# Editing a nanobody against CutA

The target is the divalent-cation tolerance protein CutA from Rhodospirillaceae.

Target sequence: MTQCLVYMTAASEDEALRLGRTLVEERLAACVNILGPIRSIFRWEGTLQEETEIAFLAKTDEARVDALTERVTALHSYECPCVVALPIQAGAPDFLAWISCQTALS

Starting nanobody, numbered sequentially along the chain: QVQLQESGGGLVQPGGSLRLSCAASGLTVDDYNMGWFRQAPGKEREFVAMIYRKGDGGDYADSVKGRFTISRDNGKNTVYLQMDSLKPEDTAVYYCAAGRALRGSVGSEKFYDSWGQGTQVTVSS

Structure prediction before any mutation:
Amino acid sequence: MTQCLVYMTAASEDEALRLGRTLVEERLAACVNILGPIRSIFRWEGTLQEETEIAFLAKTDEARVDALTERVTALHSYECPCVVALPIQAGAPDFLAWISCQTALS
Amino acid sequence: QVQLQESGGGLVQPGGSLRLSCAASGLTVDDYNMGWFRQAPGKEREFVAMIYRKGDGGDYADSVKGRFTISRDNGKNTVYLQMDSLKPEDTAVYYCAAGRALRGSVGSEKFYDSWGQGTQVTVSS
């Protein structure tokens, strides 16, 4: 089983915390890290936009990524939220095993 | 056709309370991020509070935390702003806003697509 980091952004720290609690409570993530404010630059309606967002990460099993994505999309304030998974190539074996254990459905 | 109608503004003494209402038509308030902004004469419109779509939590400007509470009544399709411990600096026109932004910050006007006409709140010293 491959574990994943899931990179996400939110419109506020409160949103990131609410989503993070939900993901851990529902075993869609083993843990969530709130990284803090980021500056986002993007094009919208023909002009460059700059906004401040909150970046956060989930650590989960790849088997949970689709369910995590669906859940975040359903609850997110954004119309098209950033939810992107990056496979973890390697890590401390006990920590990787812990991620999968915490996200397993019994 | 989305319409947002604010009500409940008025004149109040410092330390008093008011409850603003925002009745919505053409959208369901539970499906949208709903917010309140305010604009004092000669000032830029500023963020006050918002409530997340599908949620029961909100976010607040630092200047109103602990004094203002945003809430939603899905049955009446209405959002409320309870304003307690009012100060003269809270005097402004208050606007209701609704949106499902592509991305951004909850405090940015660009986060919201629809706006009401505003209701005046005056806190006289």

All structures and binding changes here are computed, and none has been checked by experiment.

## R103Q

Today's edit is R103Q. Predicted call: greatly reduces binding. In the binder's CDR3, Arg103 lies against target Phe42 and Tyr78 and forms a salt bridge with Glu53. Neutral glutamine cannot keep that charge pair, which may matter in this parent, but the variant has no reliable pose to confirm it.

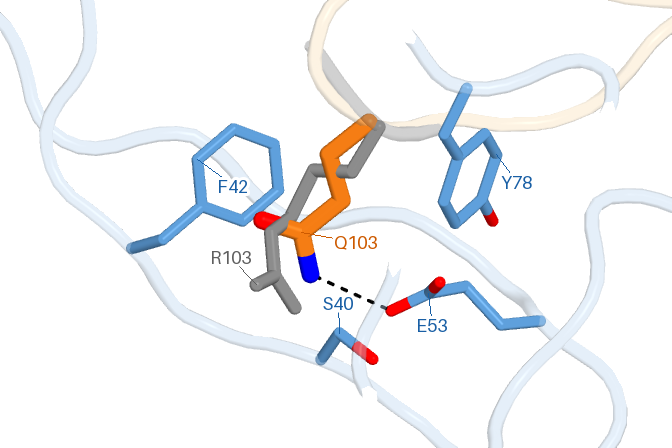
R103Q, with the old side chain in gray, the new in orange, and target residues including Phe42, Glu53 and Tyr78 in blue. Throughout, dashed lines are the polar contacts of just the one model drawn; the text counts only contacts that most of the models share.

## G57A

Bottom line on G57A: improved predicted binding. Gly57 in CDR2 only grazes target Arg18, whereas alanine rests against this helix residue, probably filling a small gap with its methyl group. Binder Arg103 also gains a hydrogen bond to the target's Cys80 backbone. This variant becomes the parent.

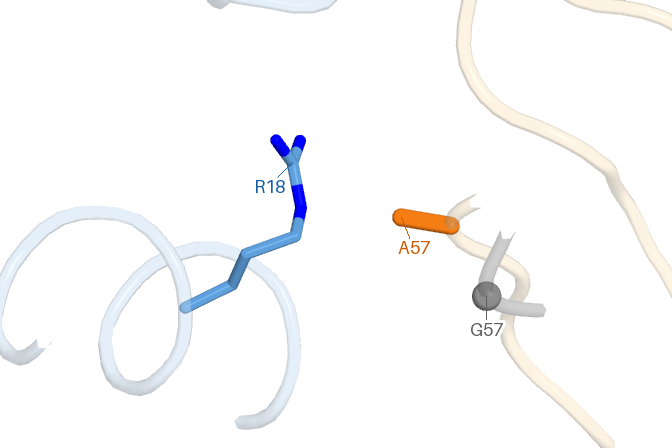
G57A beside target Arg18.

## Y52W and R103T

The modelled effect of Y52W with R103T on binding is strongly negative. Binder Tyr52 hydrogen-bonds to target Ser12 and leans on Glu15 and Ser77, while Arg103 engages target Phe42, Glu53, Tyr78 and Cys80. The variant cannot be placed with confidence. The larger ring, the lost arginine or both could be responsible, and both edits are dropped.

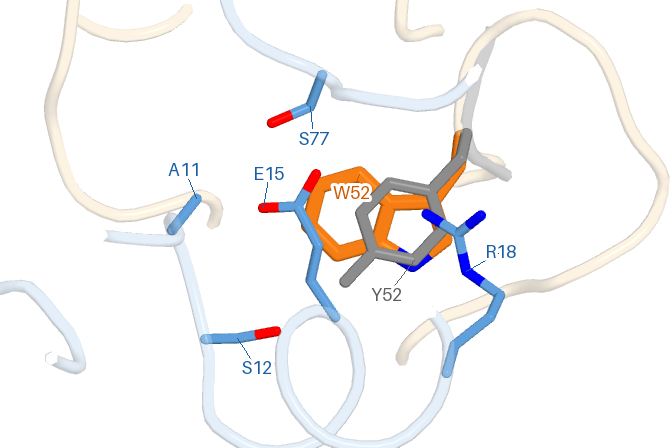
Y52W near target Ser12, Glu15 and Ser77.

## D59G

Predicted affinity for the target after D59G: reduced. Asp59 in CDR2 hydrogen-bonds to target Ser12 and sits against Asp14 despite their like charges. Glycine hardly reaches Asp14, and binder Ala57 loses its contact with target Arg18. The aspartate's contacts seem to outweigh the repulsion, and it stays.

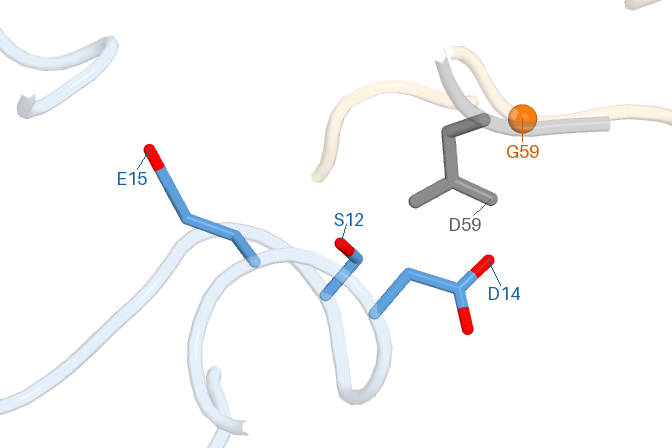
D59G with target Ser12, Asp14 and Glu15.

## L102I

A look at L102I gives this predicted call: does little to binding. Leu102 in CDR3 rests on target Trp44. Isoleucine, equally large and similarly hydrophobic, keeps that contact and adds Cys80, with no evident benefit. The parent is unchanged.

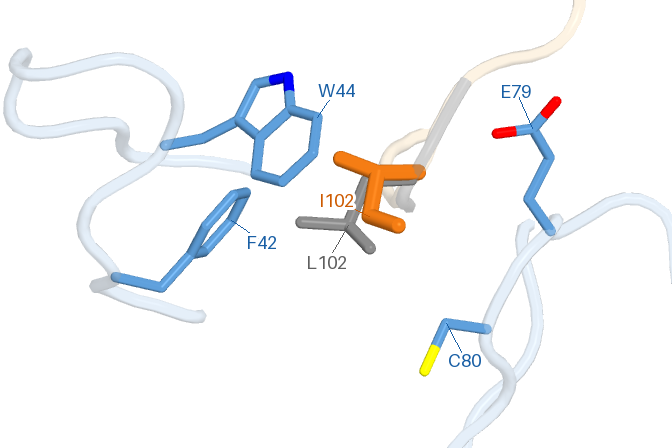
L102I next to target Trp44 and Cys80.

## Y52V

Bottom line on Y52V: better computed binding. Valine gives up the tyrosine's hydrogen bond to target Ser12 and its contact with Glu15, keeping only Ser77. Elsewhere, binder Arg53 gains a hydrogen bond to the target's Tyr78 backbone, the Gly58 backbone bonds to target Arg18, and Arg100 meets target Glu79, although Asp59 stops resting on target Asp14. A compact nonpolar side chain may let the surrounding loops seat better. Y52V is carried forward.

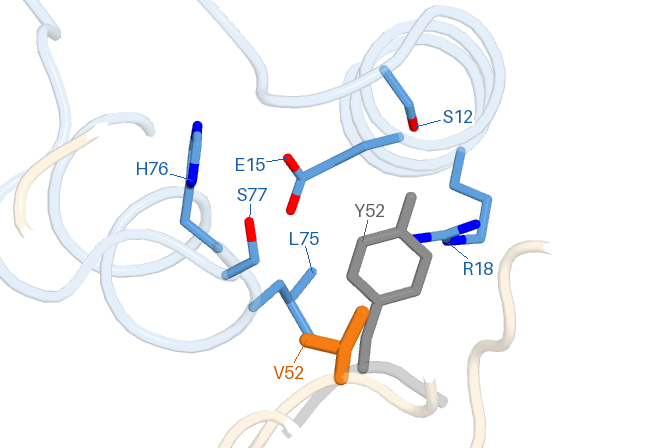
Y52V among target Ser12, Glu15 and Ser77.

## K110S

The expected effect of K110S on binding is roughly neutral. In this parent, Lys110 of CDR3 forms a salt bridge with Glu51 on a target strand. Serine hydrogen-bonds to the same carboxylate, apparently a fair exchange. The parent keeps lysine.

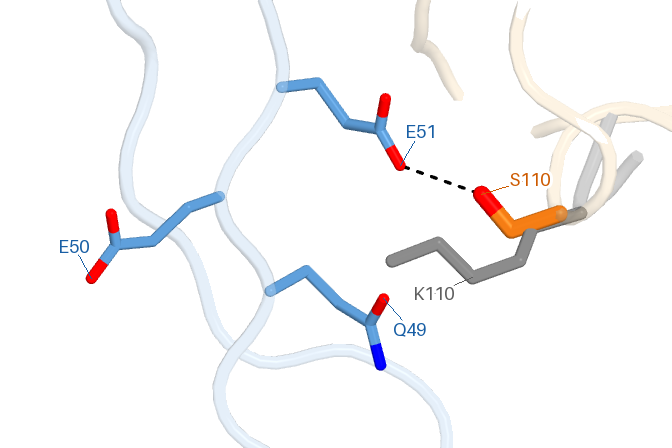
K110S with target Gln49, Glu50 and Glu51.

## R103M

Modelled affinity after R103M: about unchanged. Binder Arg103 now lies against target Phe42 and Tyr78 without its earlier salt bridge. Methionine covers both rings and also touches target Glu53. The charge appears dispensable in this parent, which may explain the contrast with R103Q. The edit is not adopted.

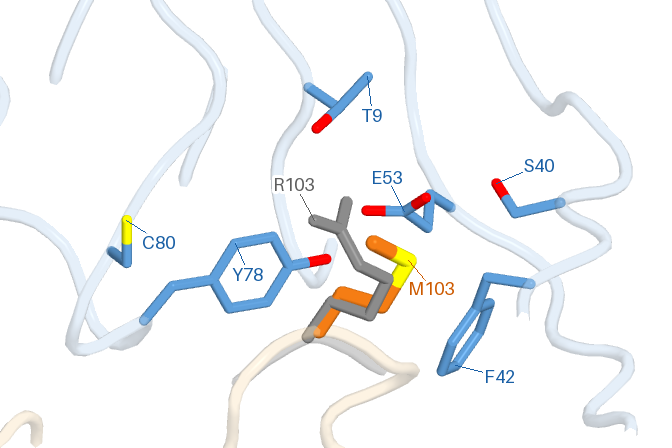
R103M near target Phe42, Glu53 and Tyr78.

## N33H

Next under examination is N33H. Predicted call: sharply reduces binding. Asn33 in CDR1 nestles against target Ser77 and hydrogen-bonds to its backbone. Histidine yields no trustworthy pose, perhaps because a rigid ring cannot copy the small amide's geometry. Asn33 stays.

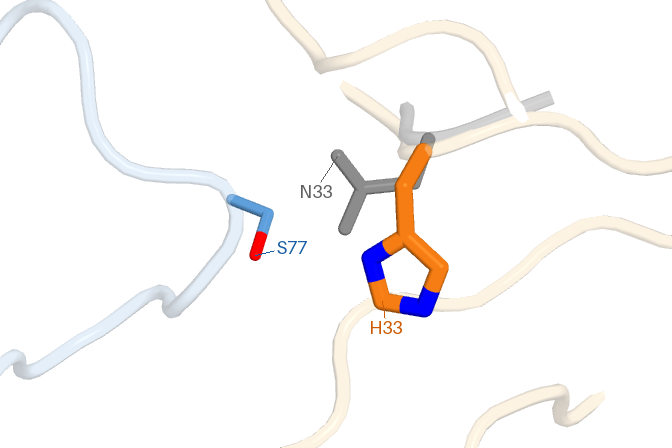
N33H beside target Ser77.

## N33R and F111Y

Bottom line on N33R with F111Y: much poorer predicted binding. A long, charged side chain replaces the amide bonded to target Ser77, and a hydroxyl is added to the CDR3 ring that lies on target Ala11 and Tyr78. Either could crowd the interface, but no dependable complex emerges and their effects cannot be separated. Neither is kept.

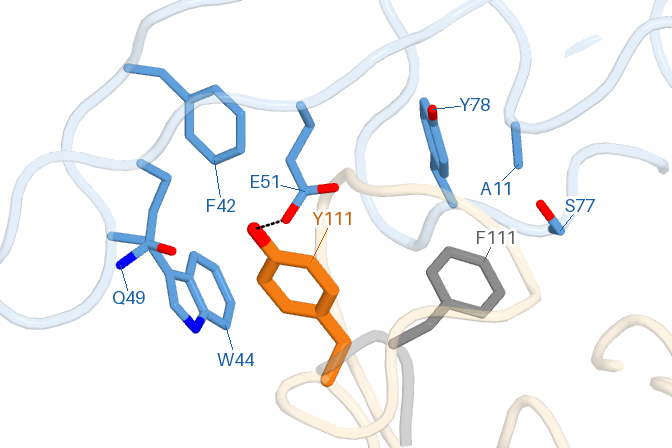
F111Y with target Ala11, Ser77 and Tyr78.

## R103G

The computed effect of R103G on binding is positive. Arginine's packing against target Phe42 and Tyr78 gives way to glancing contact with those rings and Glu53, and binder Val106 loses its contact with target Ser12. These losses do not explain the gain, though glycine might let CDR3 adopt a less strained shape. The variant becomes the parent.

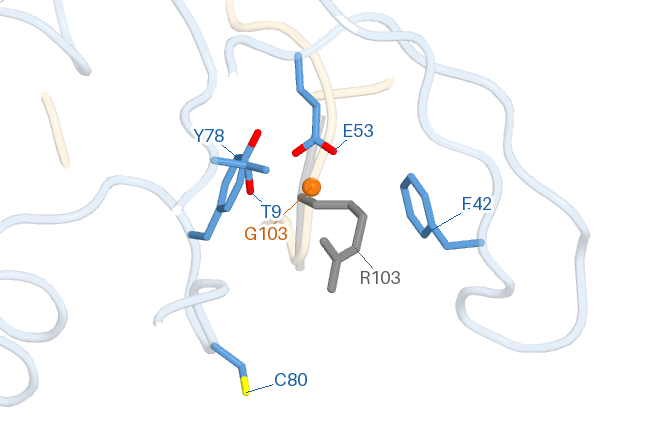
R103G near target Phe42, Glu53 and Tyr78.

## G58A

Expected affinity after G58A: essentially unchanged. This CDR2 position bonds to target Arg18 through its backbone, which alanine does too. A new salt bridge between binder Asp59 and that arginine brings no clear advantage, so Gly58 remains.

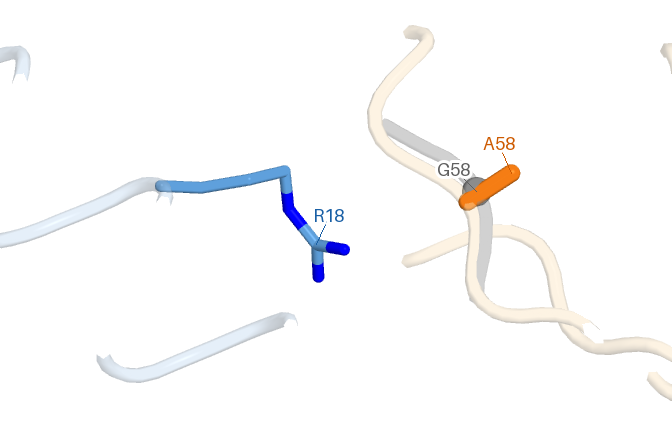
G58A beside target Arg18.

## V52N

For V52N, the predicted call is that it reduces binding. Asparagine keeps valine's contact with target Ser77 and bonds to the Leu75 backbone. Binder Lys54 now touches target Ala74 and Leu75, and Asp59 pairs with target Arg18. However, binder Arg53 loses its hydrogen bonds to the target backbone at Thr73 and His76, which may cost more than the additions repay. Valine stays.

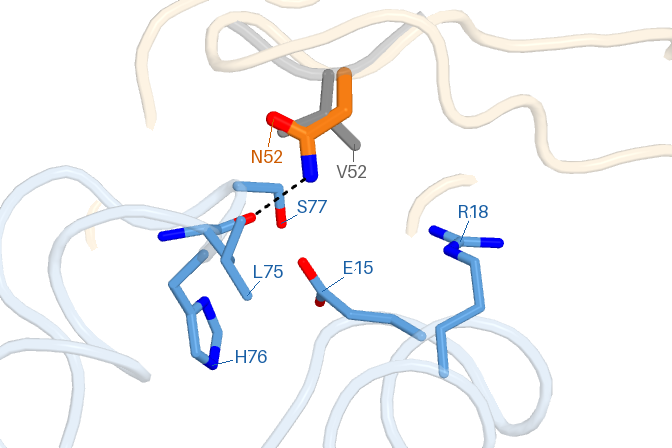
V52N with target Leu75, His76 and Ser77.

## R53A

Bottom line on R53A: far poorer modelled binding. Arg53 in CDR2 hydrogen-bonds to the backbone of target Thr73, His76 and Tyr78, where a helix runs into a loop. Alanine has neither the reach nor the side-chain donors, a likely reason that no credible pose appears. The edit is discarded.

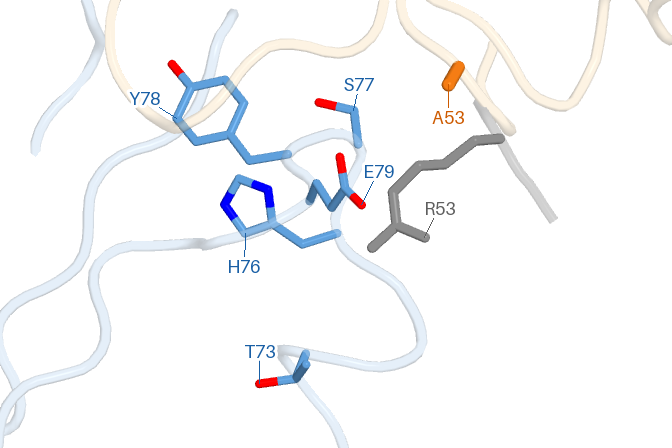
R53A near target Thr73, His76 and Tyr78.

## N33Q and V106S

The predicted effect of N33Q with V106S is strongly negative. Glutamine lengthens the side chain that bonds to target Ser77. Binder Val106 lies against target Ala11 and pairs with it backbone to backbone; serine could keep that bond but offers less nonpolar surface. The variant's placement is uncertain, and neither edit can be blamed alone. The parent stands.

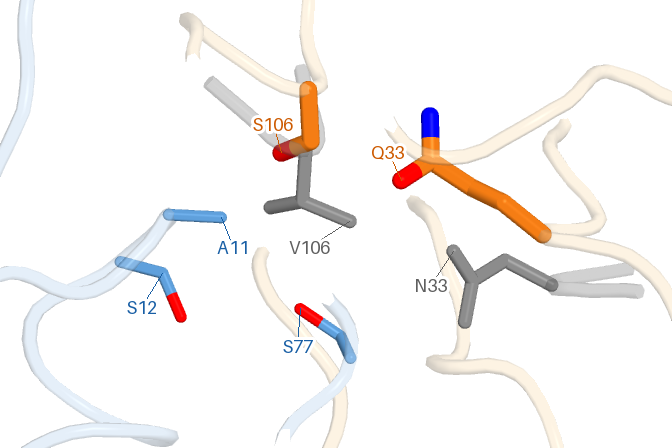
V106S and N33Q with target Ala11, Ser12 and Ser77.

## G104T

Computed affinity after G104T: greatly reduced. Threonine keeps glycine's backbone hydrogen bond to target Tyr78 and adds both packing and a hydrogen bond with Glu51. Yet binder Ala101 loses its backbone pairing with target Glu79, suggesting that the branched side chain distorts CDR3. Gly104 is retained.

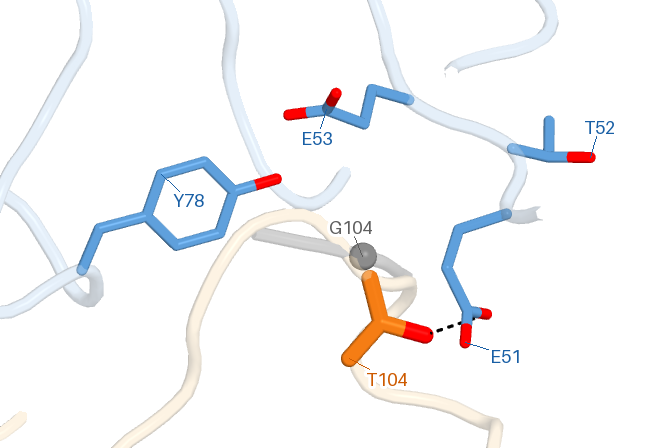
G104T near target Glu51 and Tyr78.

## R53E

Today's look is at R53E. Predicted call: severely reduces binding. Binder Arg53 presumably donates its hydrogen bonds to backbone carbonyls of target Thr73, His76 and Tyr78, which a carboxylate cannot do. As with alanine, no convincing pose results, and arginine stays.

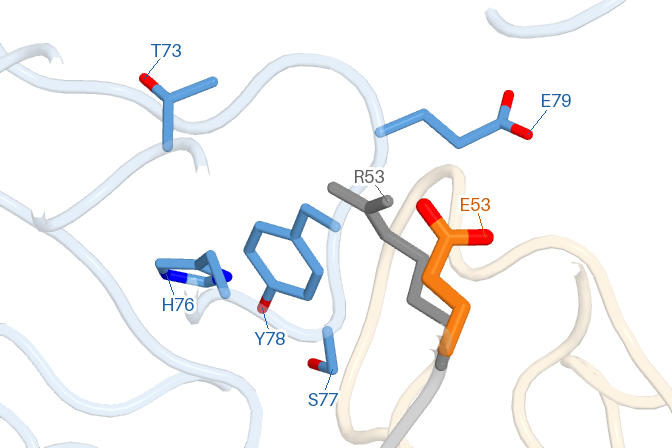
R53E laid onto the parent's pose, with target Thr73, His76 and Tyr78.

## G55T and L102T

Bottom line on G55T with L102T: improved predicted binding. Gly55 in CDR2 has no lasting target contact, whereas threonine reaches Leu75 on a target helix. Binder Leu102 touches target Trp44 and Cys80 in this parent; threonine stays on Trp44 and hydrogen-bonds to the Cys80 backbone. Binder Arg53 loses its bond to target Thr73. Either edit or both may supply the gain, and both are carried forward.

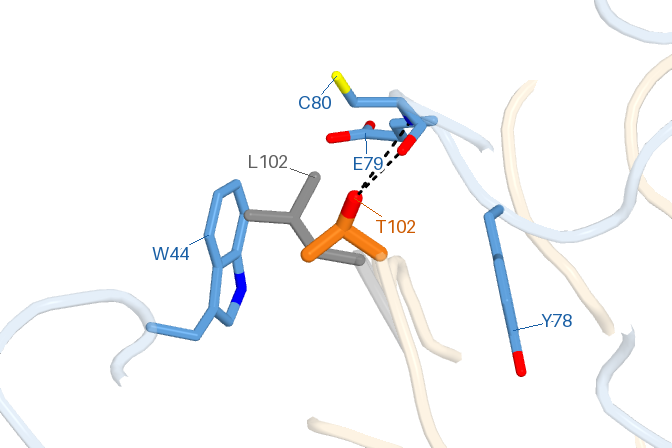
L102T beside target Trp44 and Cys80.

## D59A

The modelled effect of D59A on binding is negative. Alanine removes the like-charge pairing with target Asp14, but also the hydrogen bond to Ser12, and only brushes both residues. The binder's Gly58 backbone lets go of target Arg18, although Arg53 regains target Thr73. As with D59G, the result suggests that aspartate helps hold CDR2 in place. The edit is dropped.

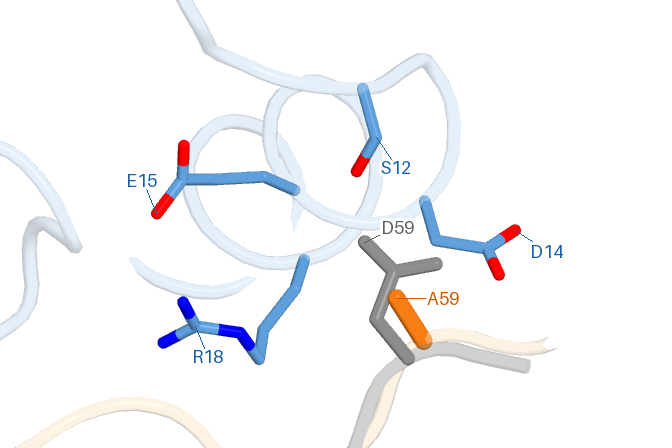
D59A with target Ser12, Asp14 and Arg18.

## The resulting design

The best design carries Y52V, G55T, G57A, L102T and R103G. It is predicted to bind far better than the start, with a confidently modelled interface.

Final sequence: QVQLQESGGGLVQPGGSLRLSCAASGLTVDDYNMGWFRQAPGKEREFVAMIVRKTDAGDYADSVKGRFTISRDNGKNTVYLQMDSLKPEDTAVYYCAAGRATGGSVGSEKFYDSWGQGTQVTVSS

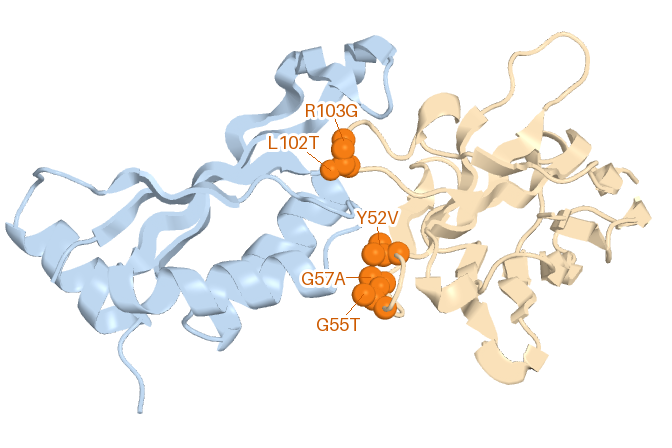
The whole final complex, with the target in pale blue, the binder in pale orange and side chains that differ from the start as orange spheres.

## What CutA wants from a binder

The predictions favor hydrogen bonds to the backbone of the target's His76–Cys80 loop. On the binder, these come from a short amide at Asn33, a long cationic donor at Arg53, the Ala101 backbone and a small hydroxyl side chain at Thr102. Asp59 and Val106 hold the target's Ala11–Ser12 loop, and Phe111 spans both loops, although Val106 and Phe111 are never edited alone.

Around these anchors, the models favor compact side chains: Val52 against target Ser77, Ala57 against Arg18 and Thr55 against Leu75, with Thr55 and Thr102 supported only as a pair. Glycine suits binder position 104, and also 103 in a parent that already lacks the salt bridge to target Glu53. Positions 58 and 110 tolerate alanine and serine, respectively.

The predictions argue against enlarging Asn33 or Gly104, replacing Arg53, trimming Asp59 or putting asparagine at 52. New contacts are no guarantee of better predicted binding, particularly when they displace existing bonds to the target's backbone.